# Side-chain replacements at an antibody interface with a DjlA domain protein

The target was the co-chaperone DjlA N-terminal domain-containing protein from Bacteroidota.

Target sequence: MTDKERLYEHMGELIYAIAMADGKIQKEEQDAIDEILKNHKWASNIKWSFDYEKEHHHTVREVYHKVMSYCIAHGPSEEYVEFVDVMIRVADASNGIDEDEYALINEFSYKLSEHFQGDLDKLH

Starting antibody Fv, with heavy (HC) and light (LC) chains each numbered sequentially: VH: QVQLVQSGAEVKKPGASVKVSCKASGYTLKLGVLNWMRQAPGQGLEWMGWILLNSGTTTYADKFQGRVTFTLDTSISTAYMELSRLRSDDTAVYYCARGTSVFRIGDPLPIWGQGTLVTVSS VL: DVVMTQSPLSLPVTLGQPASISCRSSQSLYITKDVYLLHWYLQKPGQSPQLLIYEASNRFSGVPDRFSGSGSGTDFTLKISRVEAEDVGVYYCMQARSLRPTFGQGTKLEIK

The two are predicted to dock like this:
């Protein structure tokens, strides 16, 4: 399994954590997830990990910490911008982003920015 | 080193639309979060919304939902804010602003455009 | 929306004297560890806002050390140890903890 395949499996885990932040995956959130996966190069990796977490009922906080630990350990990646975008799109799908969902997105973006600020700033 | 340069002042009639541009210089508008604010004469700052530069995903303040549209033309490093069905109380200076982070959405805003005065008069 | 309340709204100060501006939020601005997403801006007459303090207590690059920020939770303070003529303008706090950032009403600092 390549580093990219593993990275996008972690995107699926983040999507699960965001969609489950308030305890239930809304239909509108599922529709947004399906649209994100449509024609995505890594769709099978994203979907597999999302379905795995959904089926095994891991807590949102456990899944979030797993992904955060991986990203911190494996260094900066241009894909973290995409992770933030995808989380926002899923969170916004059902009636706008609520405080639970925003808290996860904001914490993710803040912690990664703190670790990788200098390297990621060069991309803009 | 990113600078944001906005379009010039506009005078509009009630019911019209206005489109304010915000052009980045130095580098392209590819990554990060661009915010739009406005300030009515003698009043405080009001956040209107933001746009993710990598994808064009937008979030608008409830007050402006249905009247405001943010767009990007990355080929010329320019963002746009369009406000429709203008009223006299839309008279304000409109600002674009951004942080230095490529993906942090709660970023402080050290980089502001110079502002665009939009006057709506009957 | 998170309501941001500044006090005072008008702040006349004698040159060389200290000034203090309070900002209170309707919800906690805590994000992680000791970080609060509360930022302070100064808008000098005829200018765009400029960033002074970010994340409650960090001075932005180039901001004189007479400016300091403090606070936690819902209560935040901007202090100027010795006011100078160039400090005239309107000071805004802004929360960025929620999806929809909001500003305080502004505090107009004037030399009396």
């Amino acid at each position: 399994m390549t580093d990219k395949e593993r990275l996008y499996e972690h995107m699926g885990e983040l999507i699960y954590a965001i969609a489950m932040a308030d305890g239930k995956i809304q239909k509108e959130e599922q529709d947004a997830i399906d649209e994100i996966l449509k024609n995505h190069k890594w769709a099978s990796n994203i979907k597999w990990s999302f379905d795995y977490e959904k089926e095994h009922h891991h807590t949102v906080r456990e899944v979030y910490h797993k992904v955060m630990s991986y990203c911190i350990a494996h260094g900066p990646s241009e894909e973290y911008v995409e992770f933030v975008d995808v989380m926002i799109r899923v969170a916004d799908a059902s009636n706008g982003i609520d405080e639970d969902e925003y808290a996860l997105i904001n914490e993710f973006s803040y912690k990664l920015s703190e670790h990788f600020q200098g390297d990621l700033d060069k991309l803009h | 080193q990113v600078q944001l340069v906005q379009s010039g002042a506009e005078v509009k009639k009630p019911g019209a639309s206005v489109k304010v541009s915000c052009k980045a210089s130095g580098y392209t508008l590819k990554l990060g979060v661009l915010n739009w604010m406005r300030q009515a004469p003698g009043q405080g700052l009001e956040w209107m919304g933001w746009i993710l530069l990598n994808s064009g995903t937008t979030t608008y303040a409830d007050k402006f939902q249905g009247r405001v549209t943010f767009t990007l033309d990355t080929s010329i490093s320019t963002a746009y804010m369009e406000l429709s069905r203008l009223r006299s109380d839309d008279t304000a200076v409109y600002y674009c602003a951004r942080g230095t982070s490529v993906f942090r959405i709660g970023d402080p805003l050290p980089i502001w455009g110079q502002g665009t005065l939009v006057t709506v008069s009957s | 929306d998170v309501v941001m309340t500044q006090s005072p709204l008008s702040l006349p100060v004698t040159l060389g004297q200290p000034a203090s501006i309070s900002c209170r939020s309707s919800q906690s601005l805590y994000i992680t560890k000791d970080v609060y997403l509360l930022h302070w801006y100064l808008q000098k007459p005829g200018q765009s806002p400029q960033l002074l303090i970010y994340e409650a207590s960090n001075r932005f690059s180039g901001v004189p050390d007479r400016f300091s920020g403090s606070g936690s939770g819902t209560d935040f303070t901007l202090k100027i140890s010795r006011v100078e003529a160039e400090d005239v303008g309107v000071y805004y706090c802004m929360q960025a903890r929620s999806l929809r950032p909001t500003f305080g009403q502004g505090t107009k600092l004037e030399i009396k």

All structures and changes in binding described here were predicted by computation, and none was measured.

## The heavy-chain loops and their neighbours

The first trial combined HC T58->H in CDR-H2 with HC I105->E in CDR-H3. The threonine had only grazed target D92, whereas the isoleucine had packed against target I88 and Y102. The variant was a far poorer predicted binder than the parent sequence, meaning the best design so far. It could not be placed reliably on the target. A charge beside hydrophobic residues was a plausible cause, although the two effects were not separated.

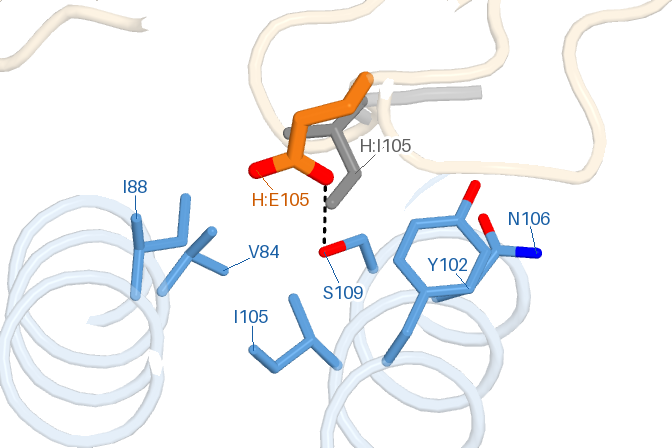
HC I105->E near target I88 and Y102, with the old side chain in gray, the new one in orange and target residues in blue. In every panel, a dashed line is a polar contact in that particular model; only those that persist from model to model count as bonds in the text.

The second trial changed the same isoleucine alone, as HC I105->H. It came out behind in the prediction, again without a dependable pose. Both results were consistent with a preference for an aliphatic side chain over a polar one beside target I88 and Y102.

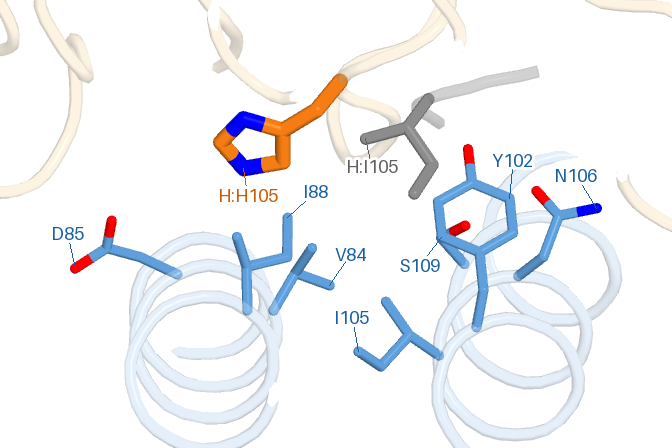
HC I105->H, shown with target V84, I88, Y102 and N106.

The third trial made HC F103->S, LC T32->K and LC L99->M. In CDR-H3, the phenylalanine had lain among target V81, V84, S109, L112, S113 and L120. LC T32 had touched target K111, and LC L99 had met target I97 and Y102. Together the replacements were expected to reduce affinity greatly. The new contacts could not be established, but serine may have left a largely hydrophobic pocket unfilled, and lysine may have been repelled by target K111.

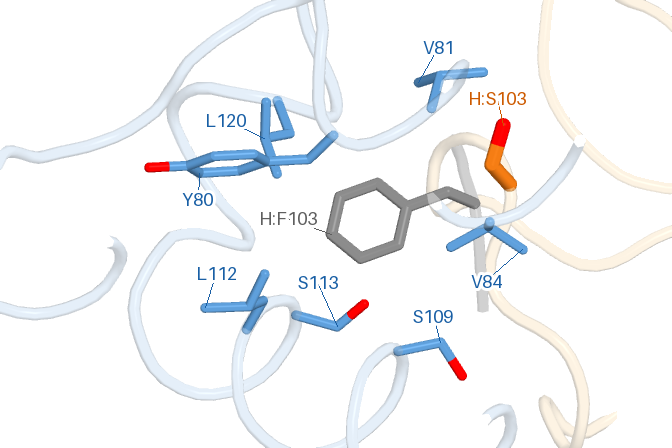
HC F103->S among target V81, V84, L112 and L120, with the variant superimposed on the parent sequence's pose.

In the fourth trial, HC S55->L accompanied HC R98->Y. The CDR-H2 serine had formed a hydrogen bond with target D85, while the arginine, at the base of CDR-H3, had no persistent target contact. The result was a poorer predicted binder whose placement was uncertain. A leucine side chain cannot supply that hydrogen bond, and losing the arginine might also have altered the shape of CDR-H3.

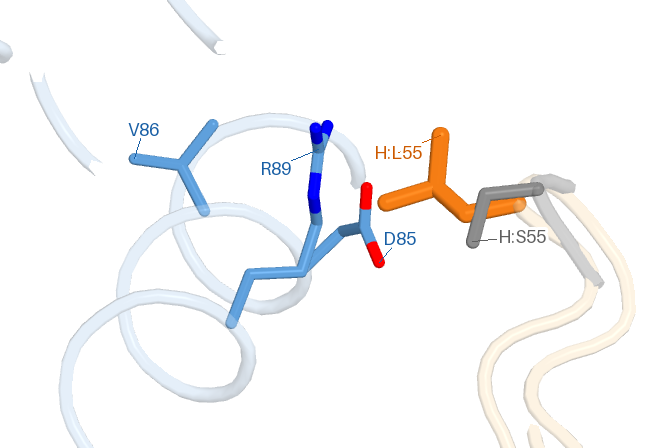
HC S55->L beside target D85, V86 and R89, with the variant overlaid on the parent sequence's pose.

## CDR-L3 beside target E99

The fifth trial introduced LC S98->H, where the serine had hydrogen-bonded to target Y102 through its backbone. This variant came out far ahead in the prediction and became the parent sequence. The histidine lay against target E99 and formed a hydrogen bond with it. Elsewhere, the backbones of HC I105 and HC G106 gained hydrogen bonds to target S109 and N106, respectively, and LC I31 reached target Y110, although HC V102 lost target L120. The longer imidazole side chain probably offered the glutamate a donor at a suitable distance, and may have helped seat the neighbouring loops.

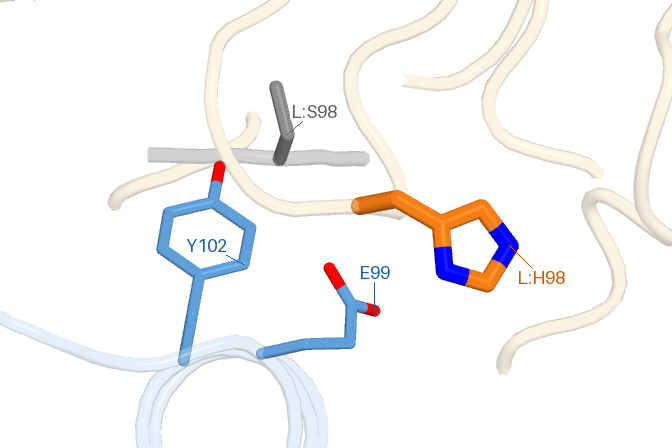
LC S98->H with target E99 and Y102.

## Around target Y110 and D92

The sixth trial tested HC R104->Q, at a CDR-H3 arginine that had rested on target S109, Y110 and S113. Predicted affinity was essentially unchanged, and the parent sequence was retained. Of those partners, glutamine kept only Y110. Nearby, HC S101 gained hydrogen bonds to target S113 and Q117, while HC F103 lost contact with target V84 and S109. Such gains and losses may have cancelled.

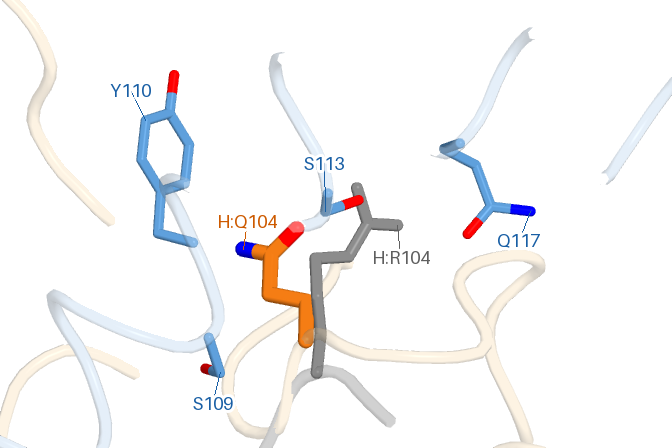
HC R104->Q alongside target S109, Y110, S113 and Q117.

HC D107->M, the seventh trial, replaced a CDR-H3 aspartate that had just brushed target Y110. The variant finished about level in the prediction and was not adopted. Methionine found no lasting partner on the target, suggesting a peripheral position. Hydrogen bonds lost elsewhere, including that between LC E55 and target Y110, carried no evident cost.

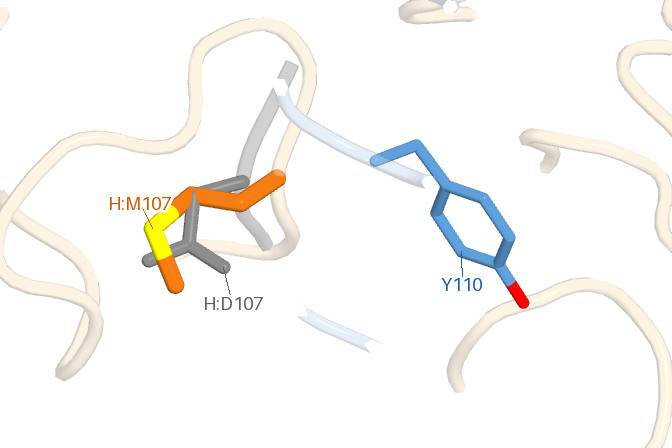
HC D107->M and target Y110.

The eighth trial brought together HC T57->Q, LC L37->P and LC E55->R. The CDR-H2 threonine had contacted target R89, while LC L37 had packed against target Y110 and LC E55 had hydrogen-bonded to it. This set was expected to reduce affinity sharply. Glutamine now touched target D92, proline and arginine both lay against target Y110, and HC S55 lost its hydrogen bond to target D85. Because the LC E55 bond had disappeared harmlessly in the preceding trial, its loss seemed an insufficient explanation. Backbone strain from proline, the charge reversal or the disturbance of CDR-H2 could each have contributed.

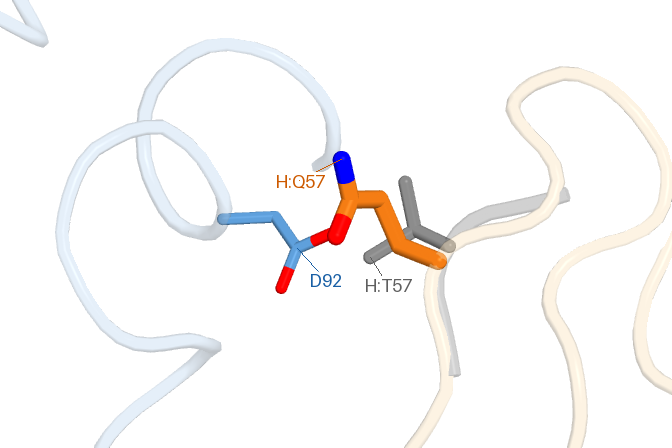
HC T57->Q near target D92, with the earlier binder superimposed on the variant's pose.

## The pocket around CDR-H3

The ninth trial comprised HC F103->I, LC I31->L and LC R97->P. The phenylalanine had occupied the pocket lined by target V81, V84, L112 and L120, and LC I31 had touched target N106, E107 and Y110. LC R97 had hydrogen-bonded to the backbone of target A103 and, through its own backbone, to target N106. The variant was a better predicted binder, and all three replacements entered the parent sequence.

HC I103 kept most of the pocket contacts, exchanging target S109 for Y80. LC L31 retained its predecessor's partners, and LC P97 preserved the backbone bond to target N106. A branched side chain may have fitted the pocket well, or proline may have stiffened CDR-L3, but no single replacement could be credited.

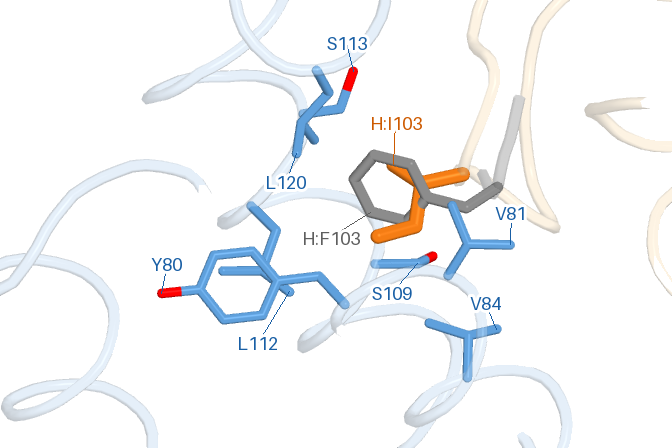
HC F103->I surrounded by target Y80, V81, V84, L112 and L120.

The tenth trial, HC I103->G, removed the side chain that had spanned this pocket from target Y80 to L120. It came out behind in the prediction. Glycine made only glancing contact with target V84 and S109, and the adjacent HC V102 lost target L120. As with the earlier serine variant, the result suggested that this position needed hydrophobic bulk.

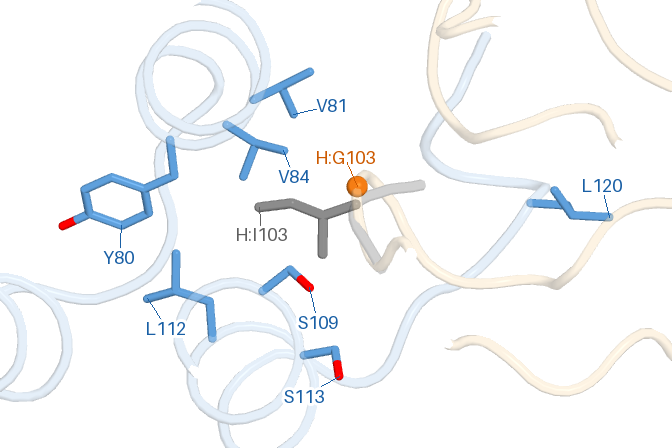
HC I103->G with target Y80, V84, S109 and L120.

## Light- and heavy-chain contacts from target I97 to K111

The eleventh trial paired LC A96->T with LC P101->H, both in CDR-L3. The alanine backbone had hydrogen-bonded to target N106, and the proline had lacked a stable target contact. The pair was expected to enhance affinity and was carried forward. LC T96 made backbone hydrogen bonds to both target Y102 and N106, while LC H101 lightly touched target Y102. HC W50 gained contact with target I97, although LC P97 lost its bond to target N106. Since the added bond involved the backbone, a small repositioning of the loop by either replacement was a reasonable interpretation.

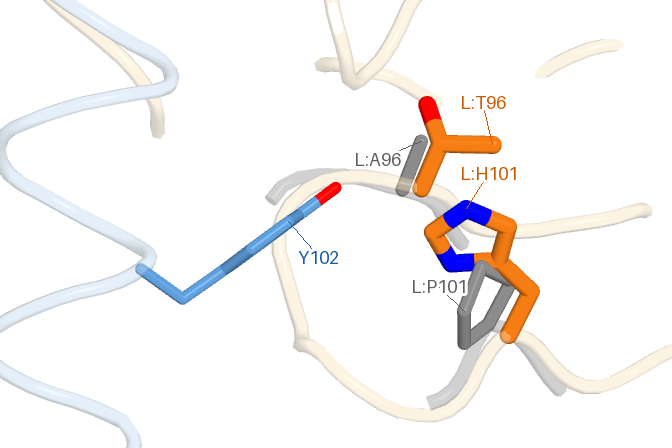
LC A96->T and LC P101->H beside target Y102.

In the twelfth trial, the replacements were HC L31->E, HC R104->N and LC P97->N. The CDR-H1 leucine had leaned on target H124, the arginine had covered target Y110 and S113, and the proline had skimmed target Y102 and N106. A poorer predicted binder resulted. HC E31 scarcely reached target V81, HC N104 kept only target Y110, and LC N97 remained marginal. HC W50 also lost target I97, and HC T57 exchanged packing on target I88 and D92 for a hydrogen bond to target D85. Lost nonpolar contact may have outweighed the new polar interactions, though the individual effects were unresolved.

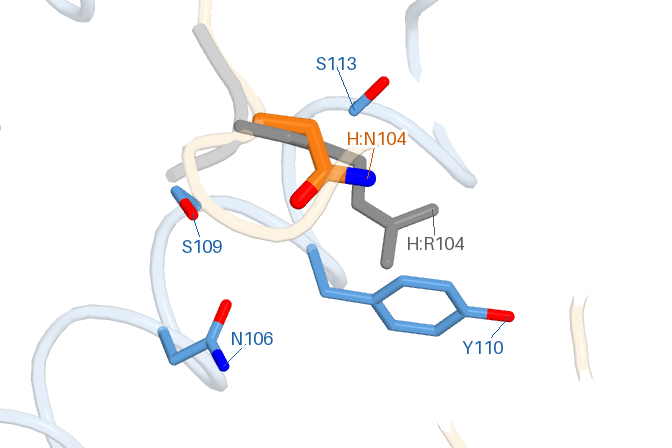
HC R104->N near target N106, S109, Y110 and S113.

The thirteenth trial made LC T32->V in CDR-L1, where threonine had contacted target E107, Y110 and K111. The prediction scarcely distinguished the variant from the parent sequence, so threonine stayed. Valine kept the same partners, which implied that the threonine hydroxyl contributed little.

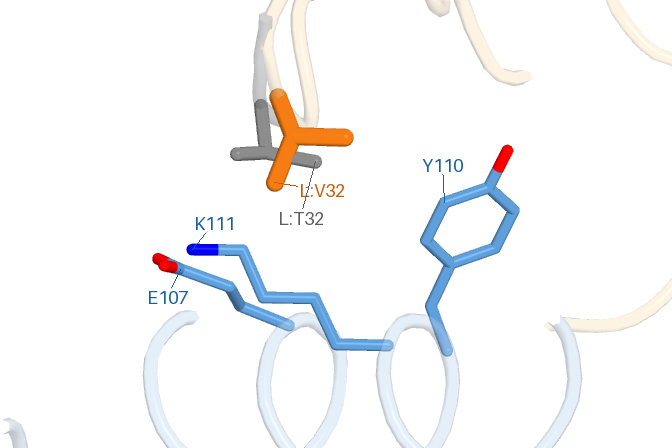
LC T32->V against target E107, Y110 and K111.

The fourteenth trial, HC W50->M, altered a CDR-H2 tryptophan that had packed against target I97 and Y102. This replacement was expected to reduce affinity. Methionine made only slight contact with target Y102, and HC T57 lost target D92. The broad, rigid indole probably covered this patch in a way that a slender, flexible side chain could not.

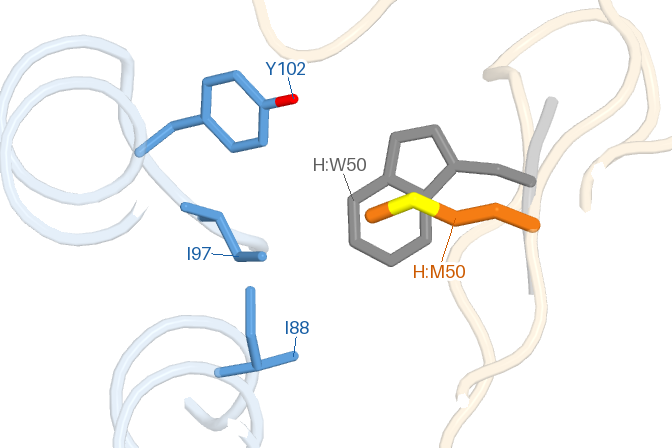
HC W50->M with target I88, I97 and Y102.

## The interface as a whole

The best design overall came from the eleventh trial and was a far better predicted binder than the start. It carried HC F103->I together with LC I31->L, A96->T, R97->P, S98->H and P101->H.

Its sequence was: VH: QVQLVQSGAEVKKPGASVKVSCKASGYTLKLGVLNWMRQAPGQGLEWMGWILLNSGTTTYADKFQGRVTFTLDTSISTAYMELSRLRSDDTAVYYCARGTSVIRIGDPLPIWGQGTLVTVSS VL: DVVMTQSPLSLPVTLGQPASISCRSSQSLYLTKDVYLLHWYLQKPGQSPQLLIYEASNRFSGVPDRFSGSGSGTDFTLKISRVEAEDVGVYYCMQTPHLRHTFGQGTKLEIK

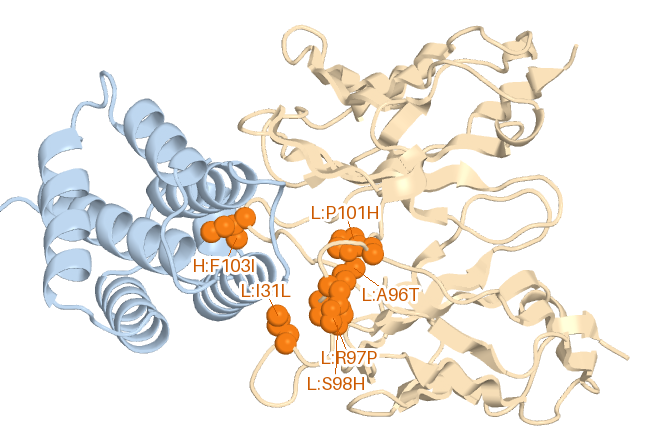
The final complex, with the target in pale blue, the binder in pale orange and side chains that differ from the start as orange spheres.

The predictions favored a hydrophobic centre: a substantial nonpolar side chain at HC 103 among target V81, V84, L112 and L120, isoleucine at HC 105 beside target Y102, and tryptophan at HC 50 across target I97 and Y102. They strongly favored histidine at LC 98 as a hydrogen-bonding partner for target E99, the only improvement traced to a single replacement. The other retained replacements, and the serine at HC 55 facing target D85, were supported only by combined trials. Glutamine at HC 104, methionine at HC 107 and valine at LC 32 were tolerated without predicted benefit.

The predictions disfavored emptying the pocket at HC 103, placing polar or charged residues at HC 105, and exchanging the aromatic ring at HC 50 for methionine. Less certainly, because they appeared only in combinations, they also argued against glutamate at HC 31, proline at LC 37 and arginine at LC 55.